Target, ribonuclease VapC from bacteria: MTPERVVLDTNIVIDLLKKVPAVVERFLALMEAQTRFLICPLVVAEVYAGAFKREYKDIEALFDLCQRIDMDSDTGRIAGLYANQYGKAYQGISLEDYVLAATARTQRCPLWTHNRKHYPMDDIALLLA

Starting nanobody (numbered sequentially, not by an antibody scheme): QVQLVETGGGLVQPGGSLRLSCTASGFTFSNFIMRWVRQAPGKGLEWLSGILGNGLFTTYADSVKGRFTISRDNAKNTLYLQMNSLQPDDTAVYFCAAYQVPRGNFTNPEAGLDYWGQGTQVTVSS

A model of the two together, with the target as the first chain:
């Protein structure tokens, strides 16, 4: 099944930049099926936080293939509510993970991630690797 | 009007090398995924390699991985295929093809149709 839109987790973006073959092949297949790839500000920040200057050109080339989206206060509220609901039962889930889950929920599209165990909420869909 | 013209084909001995070119006109070249495809005598089409419009990612079929290299020069509107270690079963007509990236999500999801060149013959024989 090919989604119309998908939010990218940081670990997927990193794998694309490192040219991990299975992830690149999946990305290209989704692109050919006209999937839109959504990048939220948190993922942009995390990617640049770990980047060397020589990598900036490739980072921007990848982001140009994506749709950059904004994050509003409703998304922040949903992320906080997820953290409140799941934080005690699921140690190891970061606020960043909850923000990505909330982003997928507000965008009404799947989240593409390697970290299935970090997304126990049942009101979002995950794109399975 | 769209044109894709392949050049650089010919006769080469086994183990030899050949570089194909595909010159594009009539569209914004950098917006298109480019691919190389071949058809051996009496066989169907075989997809060989692809490259994104901005060149960030390339793909290769297992049959040519490690021997063939796809590249593009967007300033010259030209796609290339460097073919090394050629063998007789690489004998085929080689085509370049283009399709647009990203494909728009309009009322017609098939907008951005594929374009094909006329092909160039590659023959690997002693």
């Amino acid at each position: 099944m090919t989604p119309e839109r998908v939010v990218l987790d940081t670990n997927i973006v990193i794998d694309l930049l490192k040219k991990v073959p299975a992830v690149v092949e999946r990305f290209l297949a989704l692109m050919e099926a006209q999937t839109r790839f959504l990048i939220c500000p948190l993922v942009v920040a995390e990617v640049y936080a770990g980047a060397f200057k020589r990598e900036y050109k490739d980072i921007e080339a990848l982001f140009d293939l994506c749709q950059r989206i904004d994050m509003d206060s409703d998304t922040g509220r949903i992320a906080g509510l997820y953290a409140n609901q799941y934080g005690k039962a699921y140690q190891g889930i970061s606020l960043e993970d909850y923000v990505l889950a909330a982003t997928a929920r507000t965008q009404r599209c799947p989240l593409w991630t390697h970290n299935r165990k970090h997304y126990p909420m049942d009101d979002i869909a995950l794109l399975l690797a | 009007q769209v044109q894709l013209v392949e050049t650089g084909g010919g006769l080469v001995q086994p183990g030899g090398s050949l570089r194909l070119s595909c010159t594009a006109s009539g569209f914004t070249f950098s917006n298109f995924i480019m691919r190389w495809v071949r058809q051996a005598p009496g066989k169907g089409l075989e997809w060989l390699s692809g490259i994104l419009g901005n060149g960030l990612f390339t793909t290769y079929a297992d049959s040519v991985k490690g021997r063939f290299t796809i590249s593009r020069d967007n300033a010259k509107n030209t796609l290339y295929l460097q073919m090394n270690s050629l063998q007789p079963d690489d004998t085929a007509v080689y085509f370049c093809a283009a399709y647009q990236v990203p494909r728009g999500n309009f009322t017609n999801p098939e907008a951005g149709l594929d374009y094909w060149g006329q092909g160039t013959q590659v023959t690997v024989s002693s």

All structures and binding outcomes described here were predicted by computation, and none was measured.

## Variant 1: T59F+N105D

T59F+N105D was expected to reduce affinity relative to the starting design, which served as the first parent. The substitutions put an aromatic ring in CDR2 and a negative charge in CDR3. Neither design could be placed reliably on the target, so contacts could not explain the difference.

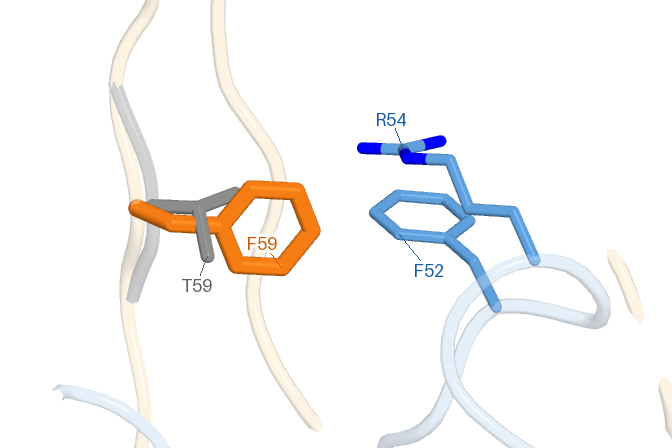
T59F near target F52 and R54, with the parent laid onto the variant's pose; close-ups show the old side chain in gray, the new one in orange and target residues in blue. Only one of the repeated predictions is pictured each time, with dashes for its possible hydrogen bonds; a bond that most other predictions lack is treated as absent in the text.

## Variant 2: R35N+L52I

With R35N+L52I, affinity was expected to fall. The binder lost a positive charge in CDR1, and a CDR2 leucine became its β-branched isomer. The binding mode was uncertain before and after, and the parent was kept.

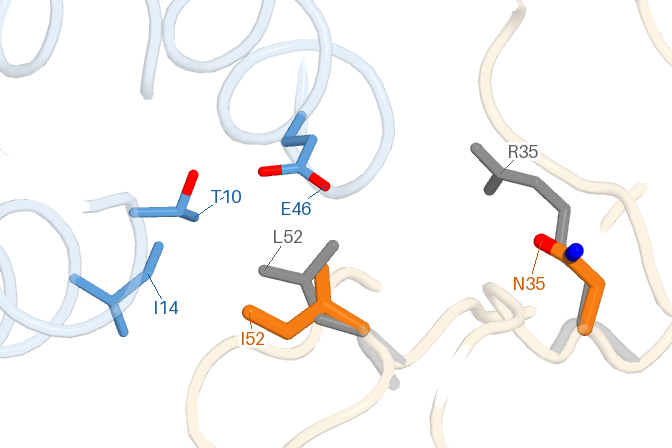
R35N+L52I with target T10, I14 and E46, the parent overlaid on the variant's pose.

## Variant 3: R35I+V101P

Lower affinity was predicted for R35I+V101P. A hydrophobic side chain replaced the CDR1 arginine, while proline restricted the CDR3 backbone. Both variants lacking binder R35 fared worse, which may mean the arginine was useful, but each carried a second substitution and neither gave a dependable complex.

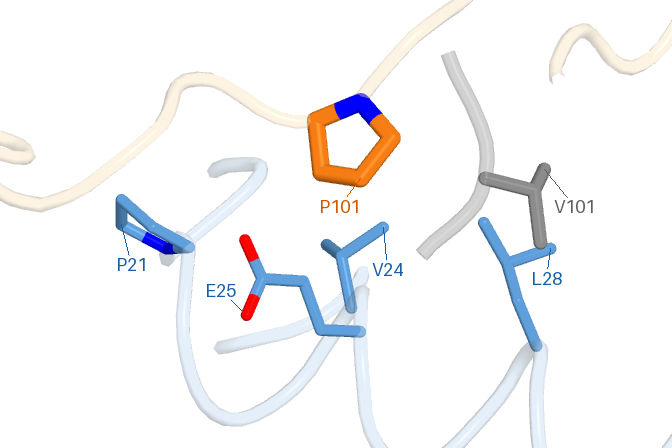
V101P with target P21, V24, E25 and L28, the parent overlaid on the variant's pose.

## Variant 4: F57W+Y99W

F57W+Y99W, which enlarged one aromatic residue in CDR2 and another in CDR3, was expected to reduce affinity. The added ring surface did not settle the nanobody into a clear position, leaving no trustworthy contacts to interpret.

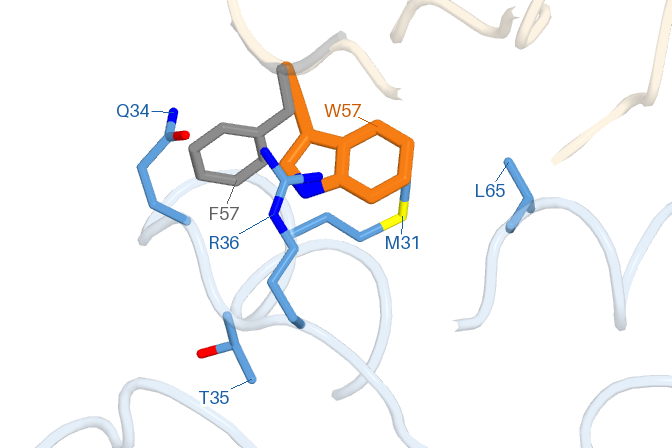
F57W with target M31, Q34, T35, R36 and L65, the parent superposed on the variant's pose.

## Variant 5: L56Y+F57W

The adjacent CDR2 substitutions L56Y+F57W were expected to weaken binding. As in variant 4, tryptophan at binder position 57 came with another bulky replacement, so its own effect could not be separated. The placement remained uncertain, and the starting design stayed the parent.

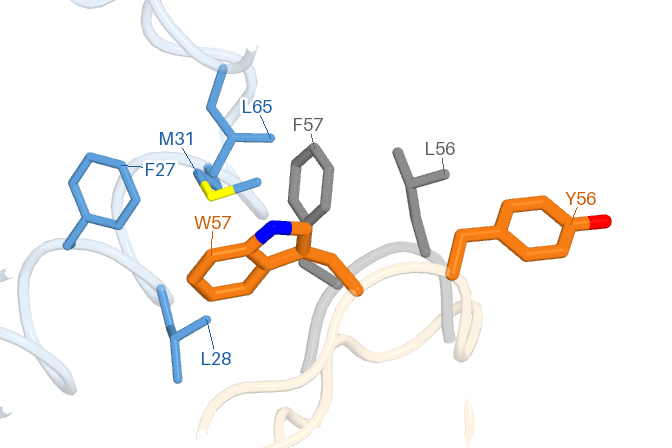
L56Y+F57W with target F27, L28, M31 and L65, the parent superposed on the variant's pose.

## Variant 6: F57L+F106K

F57L+F106K was expected to enhance affinity, and this variant became the parent. Unlike the starting design, it formed a well-defined complex. In CDR2, binder L57 lay against target L16, K19, V24, F27 and L28, a mostly helical and hydrophobic patch. In CDR3, K106 only grazed target R36.

A branched, flexible leucine may fit that patch better than a flat ring. The contacts suggested position 57 as the larger contributor, although neither substitution was tested alone.

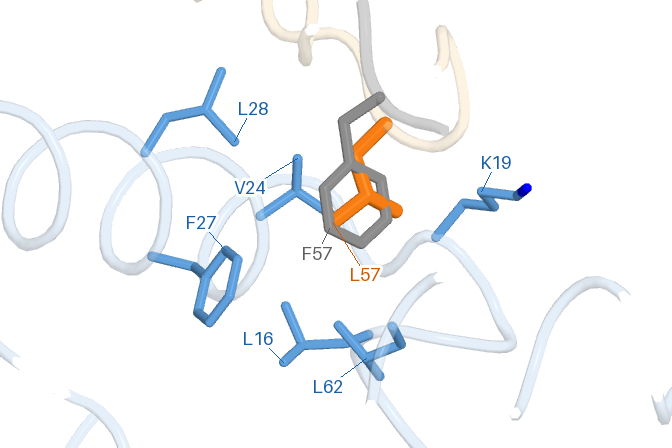
F57L among target L16, K19, V24, F27, L28 and L62.

## Variant 7: Y99W+R103K

The CDR3 pair Y99W+R103K was expected to reduce affinity against the new parent. Binder Y99 had rested on target E32, while R103 had only brushed target R36, D64 and L65. The variant had no clear binding mode. Since lysine preserved the charge at a peripheral position, the bulkier tryptophan seemed the likelier cause, though this was not isolated.

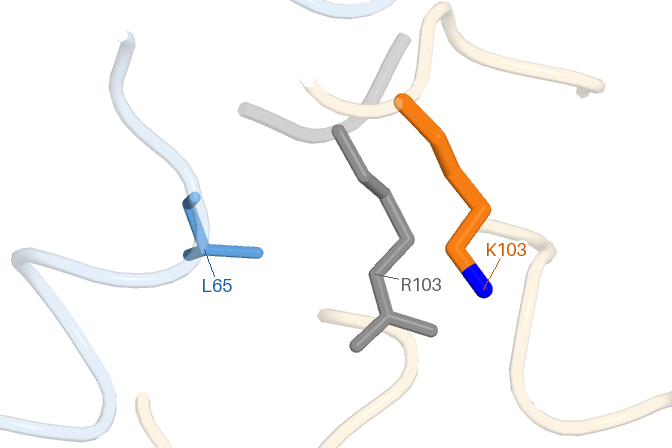
R103K beside target L65.

## Variant 8: I51R+N54Y

A large drop in affinity was expected from I51R+N54Y. In the parent's CDR2, I51 made marginal contact with target L28, and N54 with target A61 and L65. The variant could not be positioned with confidence. A charge introduced near a hydrophobic surface, or a ring too large for the site at 54, could have disturbed the loop.

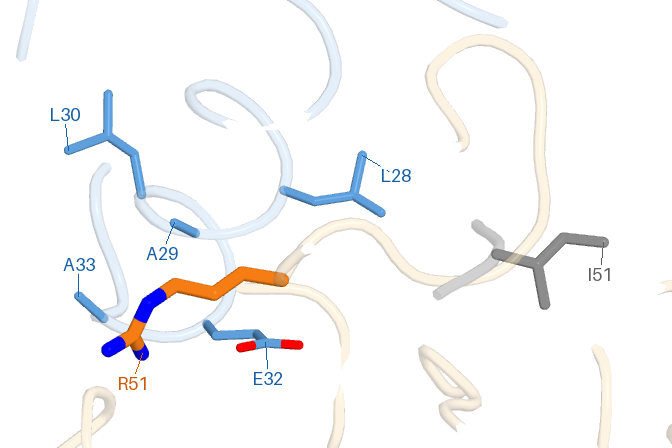
I51R with target L28, A29, L30, E32 and A33, the variant laid onto the parent's pose.

## Variant 9: T58K+G112Y

T58K+G112Y was expected to reduce affinity sharply. Binder T58 in CDR2 had lightly touched target V24, and G112 in CDR3 had done the same with target Q34. With both enlarged, the complex became uncertain. Such slight contacts did little to explain so large a loss, although the long, charged lysine might have unsettled neighbouring binder L57.

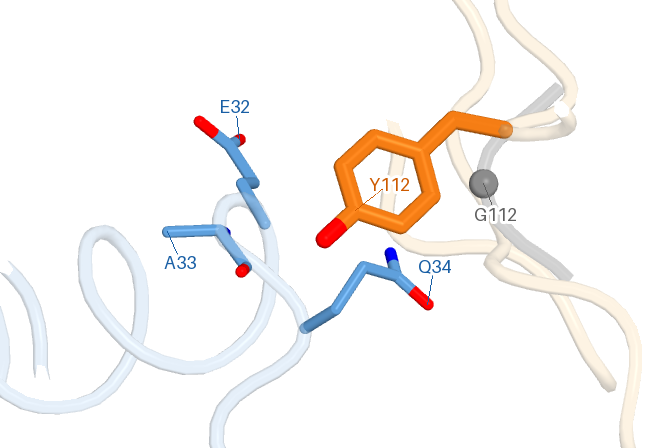
G112Y with target E32, A33 and Q34, the variant laid onto the parent's pose.

## Variant 10: R103Y+G112T

Expected affinity was essentially unchanged by R103Y+G112T, and the parent was retained. Both CDR3 positions went from glancing contact to real packing, Y103 against target L65 and T112 against target Q34. Elsewhere, the backbone hydrogen bond from binder L56 to target K19 disappeared. The gains and the loss may have offset each other.

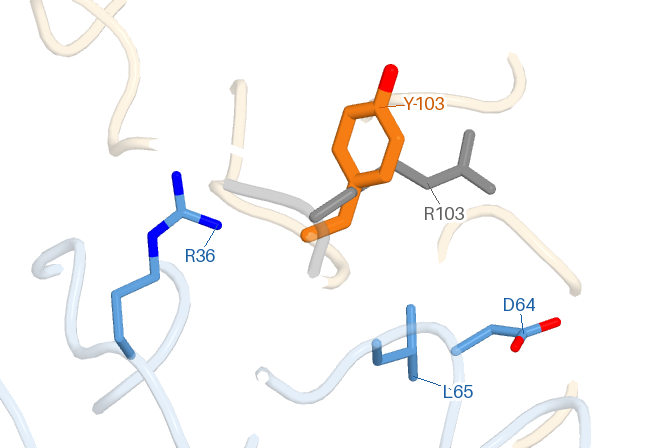
R103Y with target R36, D64 and L65.

## Variant 11: N105Y

On its own, N105Y was expected to reduce affinity greatly. The parent's CDR3 asparagine had sat against target Q67, and with tyrosine there the binding mode was no longer clear. A compact amide is a natural partner for glutamine, and the site probably could not accommodate a large ring.

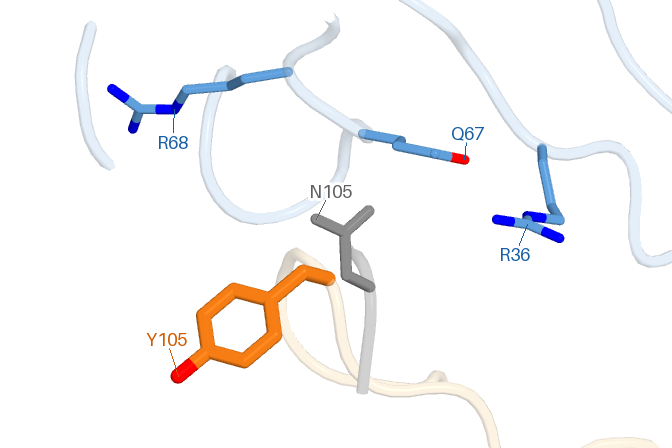
N105Y with target R36, Q67 and R68.

## Variant 12: Y99L+V101R

Much weaker binding was predicted for Y99L+V101R. In the parent, these CDR3 residues met neighbouring helical positions, Y99 against target E32 and V101 against target M31. The variant gave no reliable complex. Arginine would be a poor match for the nonpolar methionine, and leucine lacks the ring that lay on the glutamate, so either substitution could have been responsible.

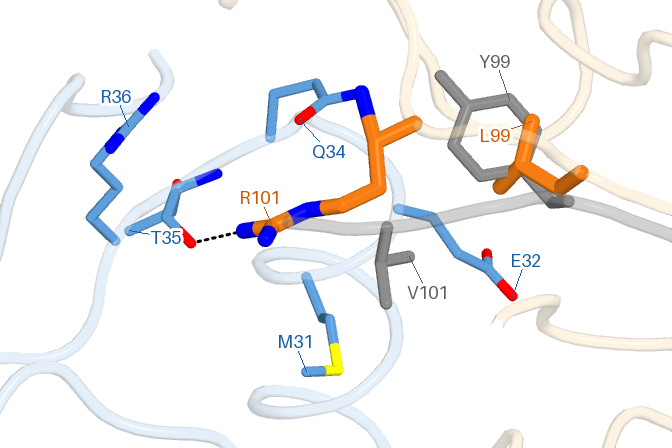
Y99L+V101R with target M31, E32, Q34, T35 and R36.

## Variant 13: L52A+G112H

L52A+G112H was expected to enhance affinity greatly, and both substitutions were carried forward. Binder L52 had packed against target L28 and M31, whereas A52 met target L65. Other CDR2 contacts shifted too: binder N54 and L57 gained packing on target L65, and L56 traded its backbone hydrogen bond to target K19 for packing against that residue.

In CDR3, H112 made no consistent contact where glycine had skimmed target Q34, and binder N105 stopped packing on target Q67. The smaller alanine plausibly let CDR2 settle more closely onto the hydrophobic surface, but an indirect contribution from the histidine could not be excluded.

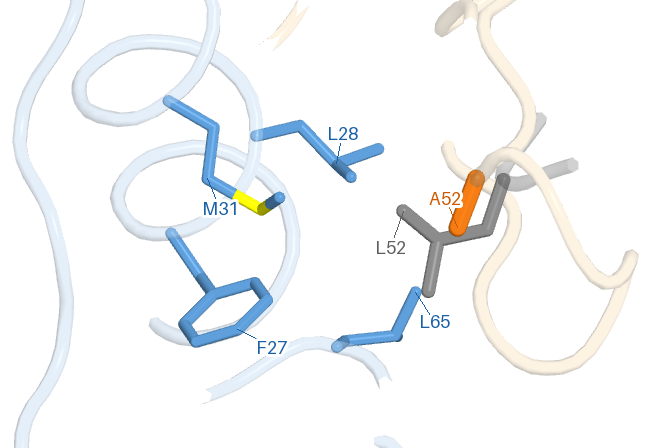
L52A with target F27, L28, M31 and L65.

## Variant 14: I33L+T58K

Against the updated parent, I33L+T58K was expected to cause a large reduction in affinity. Binder I33 in CDR1 had nestled against target L28, M31 and E32, while T58 scarcely reached target V24. The variant's placement was unreliable. Leucine's different branching may have spoiled a close fit, but T58K was also present in variant 9 and could have accounted for both losses.

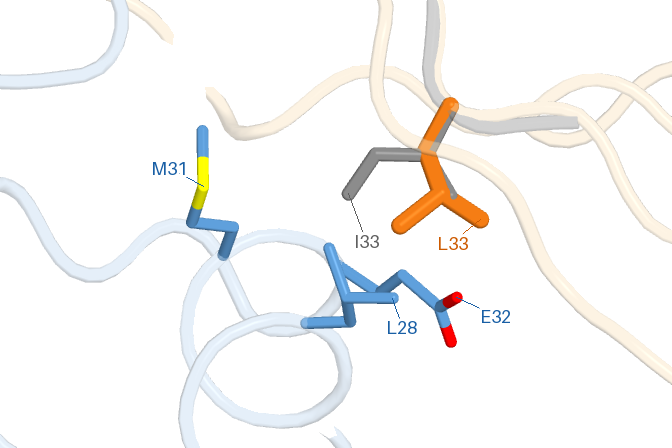
I33L with target L28, M31 and E32, the variant overlaid on the parent's pose.

## Variant 15: N54Y

The single CDR2 substitution N54Y was expected to reduce affinity severely. In the parent, N54 hydrogen-bonded to the backbone of target A61 and leaned on target L65. With tyrosine, no dependable complex emerged. Its hydroxyl lies much farther out than the asparagine amide, so it probably could not keep that bond or fit so near the helix. The same substitution may have contributed to the loss in variant 8.

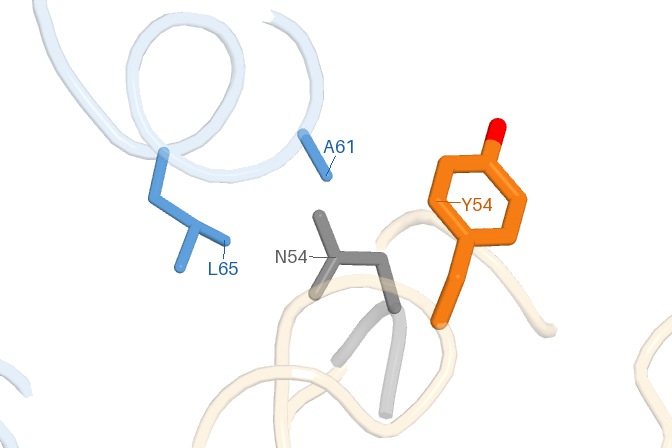
N54Y beside target A61 and L65.

## Variant 16: Y99F

Y99F was expected to enhance affinity and was adopted into the parent. This CDR3 residue packed against target E32 both before and after, so the contacts alone did not explain the gain. Only the hydroxyl was removed, which perhaps avoided the cost of partly burying a polar group while preserving the ring. That reading fitted the poorer results with tryptophan and leucine here, though those came with other substitutions.

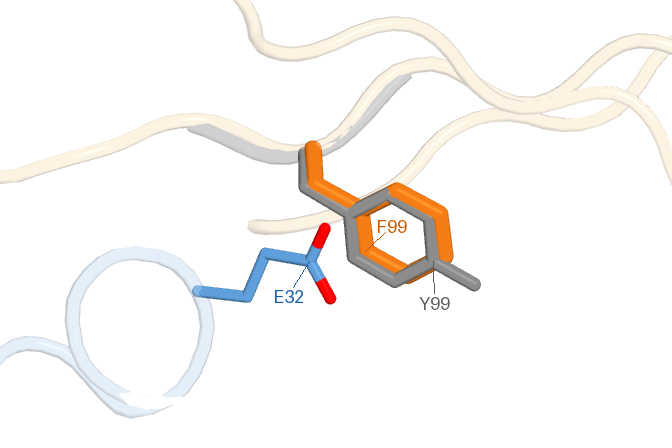
Y99F beside target E32.

## Variant 17: T59W

Affinity was expected to fall steeply with T59W. The parent's CDR2 threonine had fitted against target V24 and E25 and formed a hydrogen bond with that glutamate. The variant lacked a defined binding mode, probably because tryptophan removed the hydroxyl and added bulk against the helix. Variant 1, with phenylalanine here alongside another substitution, had also fared worse.

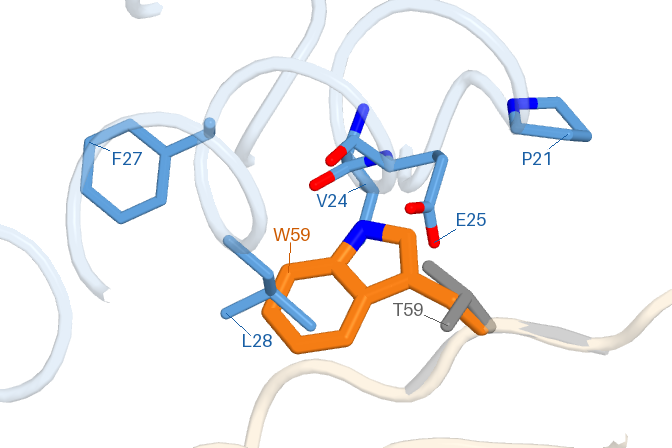
T59W with target P21, V24, E25, F27 and L28, the variant superposed on the parent's pose.

## Variant 18: T58K+P102R

T58K+P102R was expected to reduce affinity markedly, and the parent was kept. Binder P102 in CDR3 had rested on target Q34 and R36, while T58 made only faint contact with target V24. The variant could not be placed reliably. Arginine may have loosened the loop and repelled target R36. However, every variant containing T58K suffered a large predicted loss, so the cause remained unresolved.

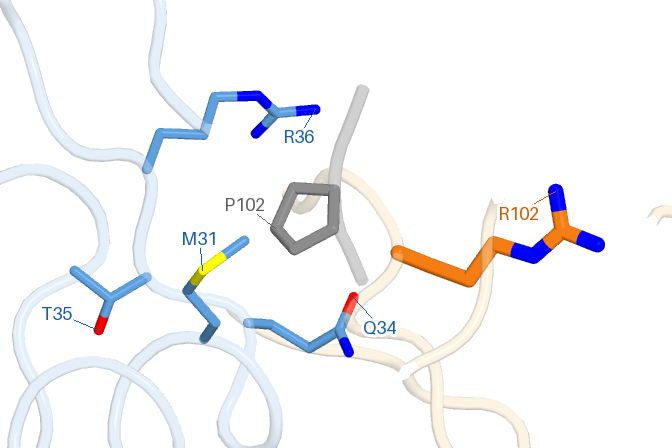
P102R with target M31, Q34, T35 and R36, the variant superposed on the parent's pose.

## Final design and target preferences

The best design overall was variant 16, which carried L52A+F57L+Y99F+F106K+G112H and was expected to have much higher affinity than the starting nanobody.

Final sequence: QVQLVETGGGLVQPGGSLRLSCTASGFTFSNFIMRWVRQAPGKGLEWLSGIAGNGLLTTYADSVKGRFTISRDNAKNTLYLQMNSLQPDDTAVYFCAAFQVPRGNKTNPEAHLDYWGQGTQVTVSS

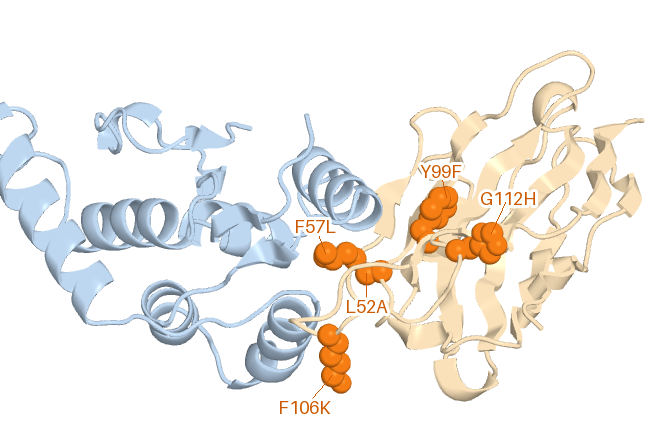
The whole final complex, with the target in pale blue, the binder in pale orange and side chains that differ from the start as orange spheres.

The predictions favored a CDR2 that covered the target's hydrophobic helical surface with small or aliphatic side chains. Binder L57 lay on target L16, K19, V24, F27 and L65, binder L56 on target K19, D58, A61 and L62, and binder A52 on target L65. Short polar residues flanked this patch, with N54 hydrogen-bonded to the target A61 backbone and T59 to target E25.

The target's acidic residues were matched by a positive charge, binder R35, which formed salt bridges with target E25 and E32. Nearby, the models favored nonpolar packing: I33 on target L28 and E32, F99 on target E32, and V101 on target M31. The rest of CDR3 followed a more polar edge. Binder Q100 and G104 made backbone hydrogen bonds to target Q34 and R36 respectively, P102 packed on both, L113 met target Q34, and the small amide of N105 hydrogen-bonded to target Q67.

The predictions argued most clearly against large aromatic residues at binder positions 54, 59 and 105, and preferred phenylalanine to tyrosine at 99. With less certainty, because the substitutions came in pairs, they also disfavored removing R35, tryptophan at 57 or 99, and new positive charges at 51, 58, 101 or 102.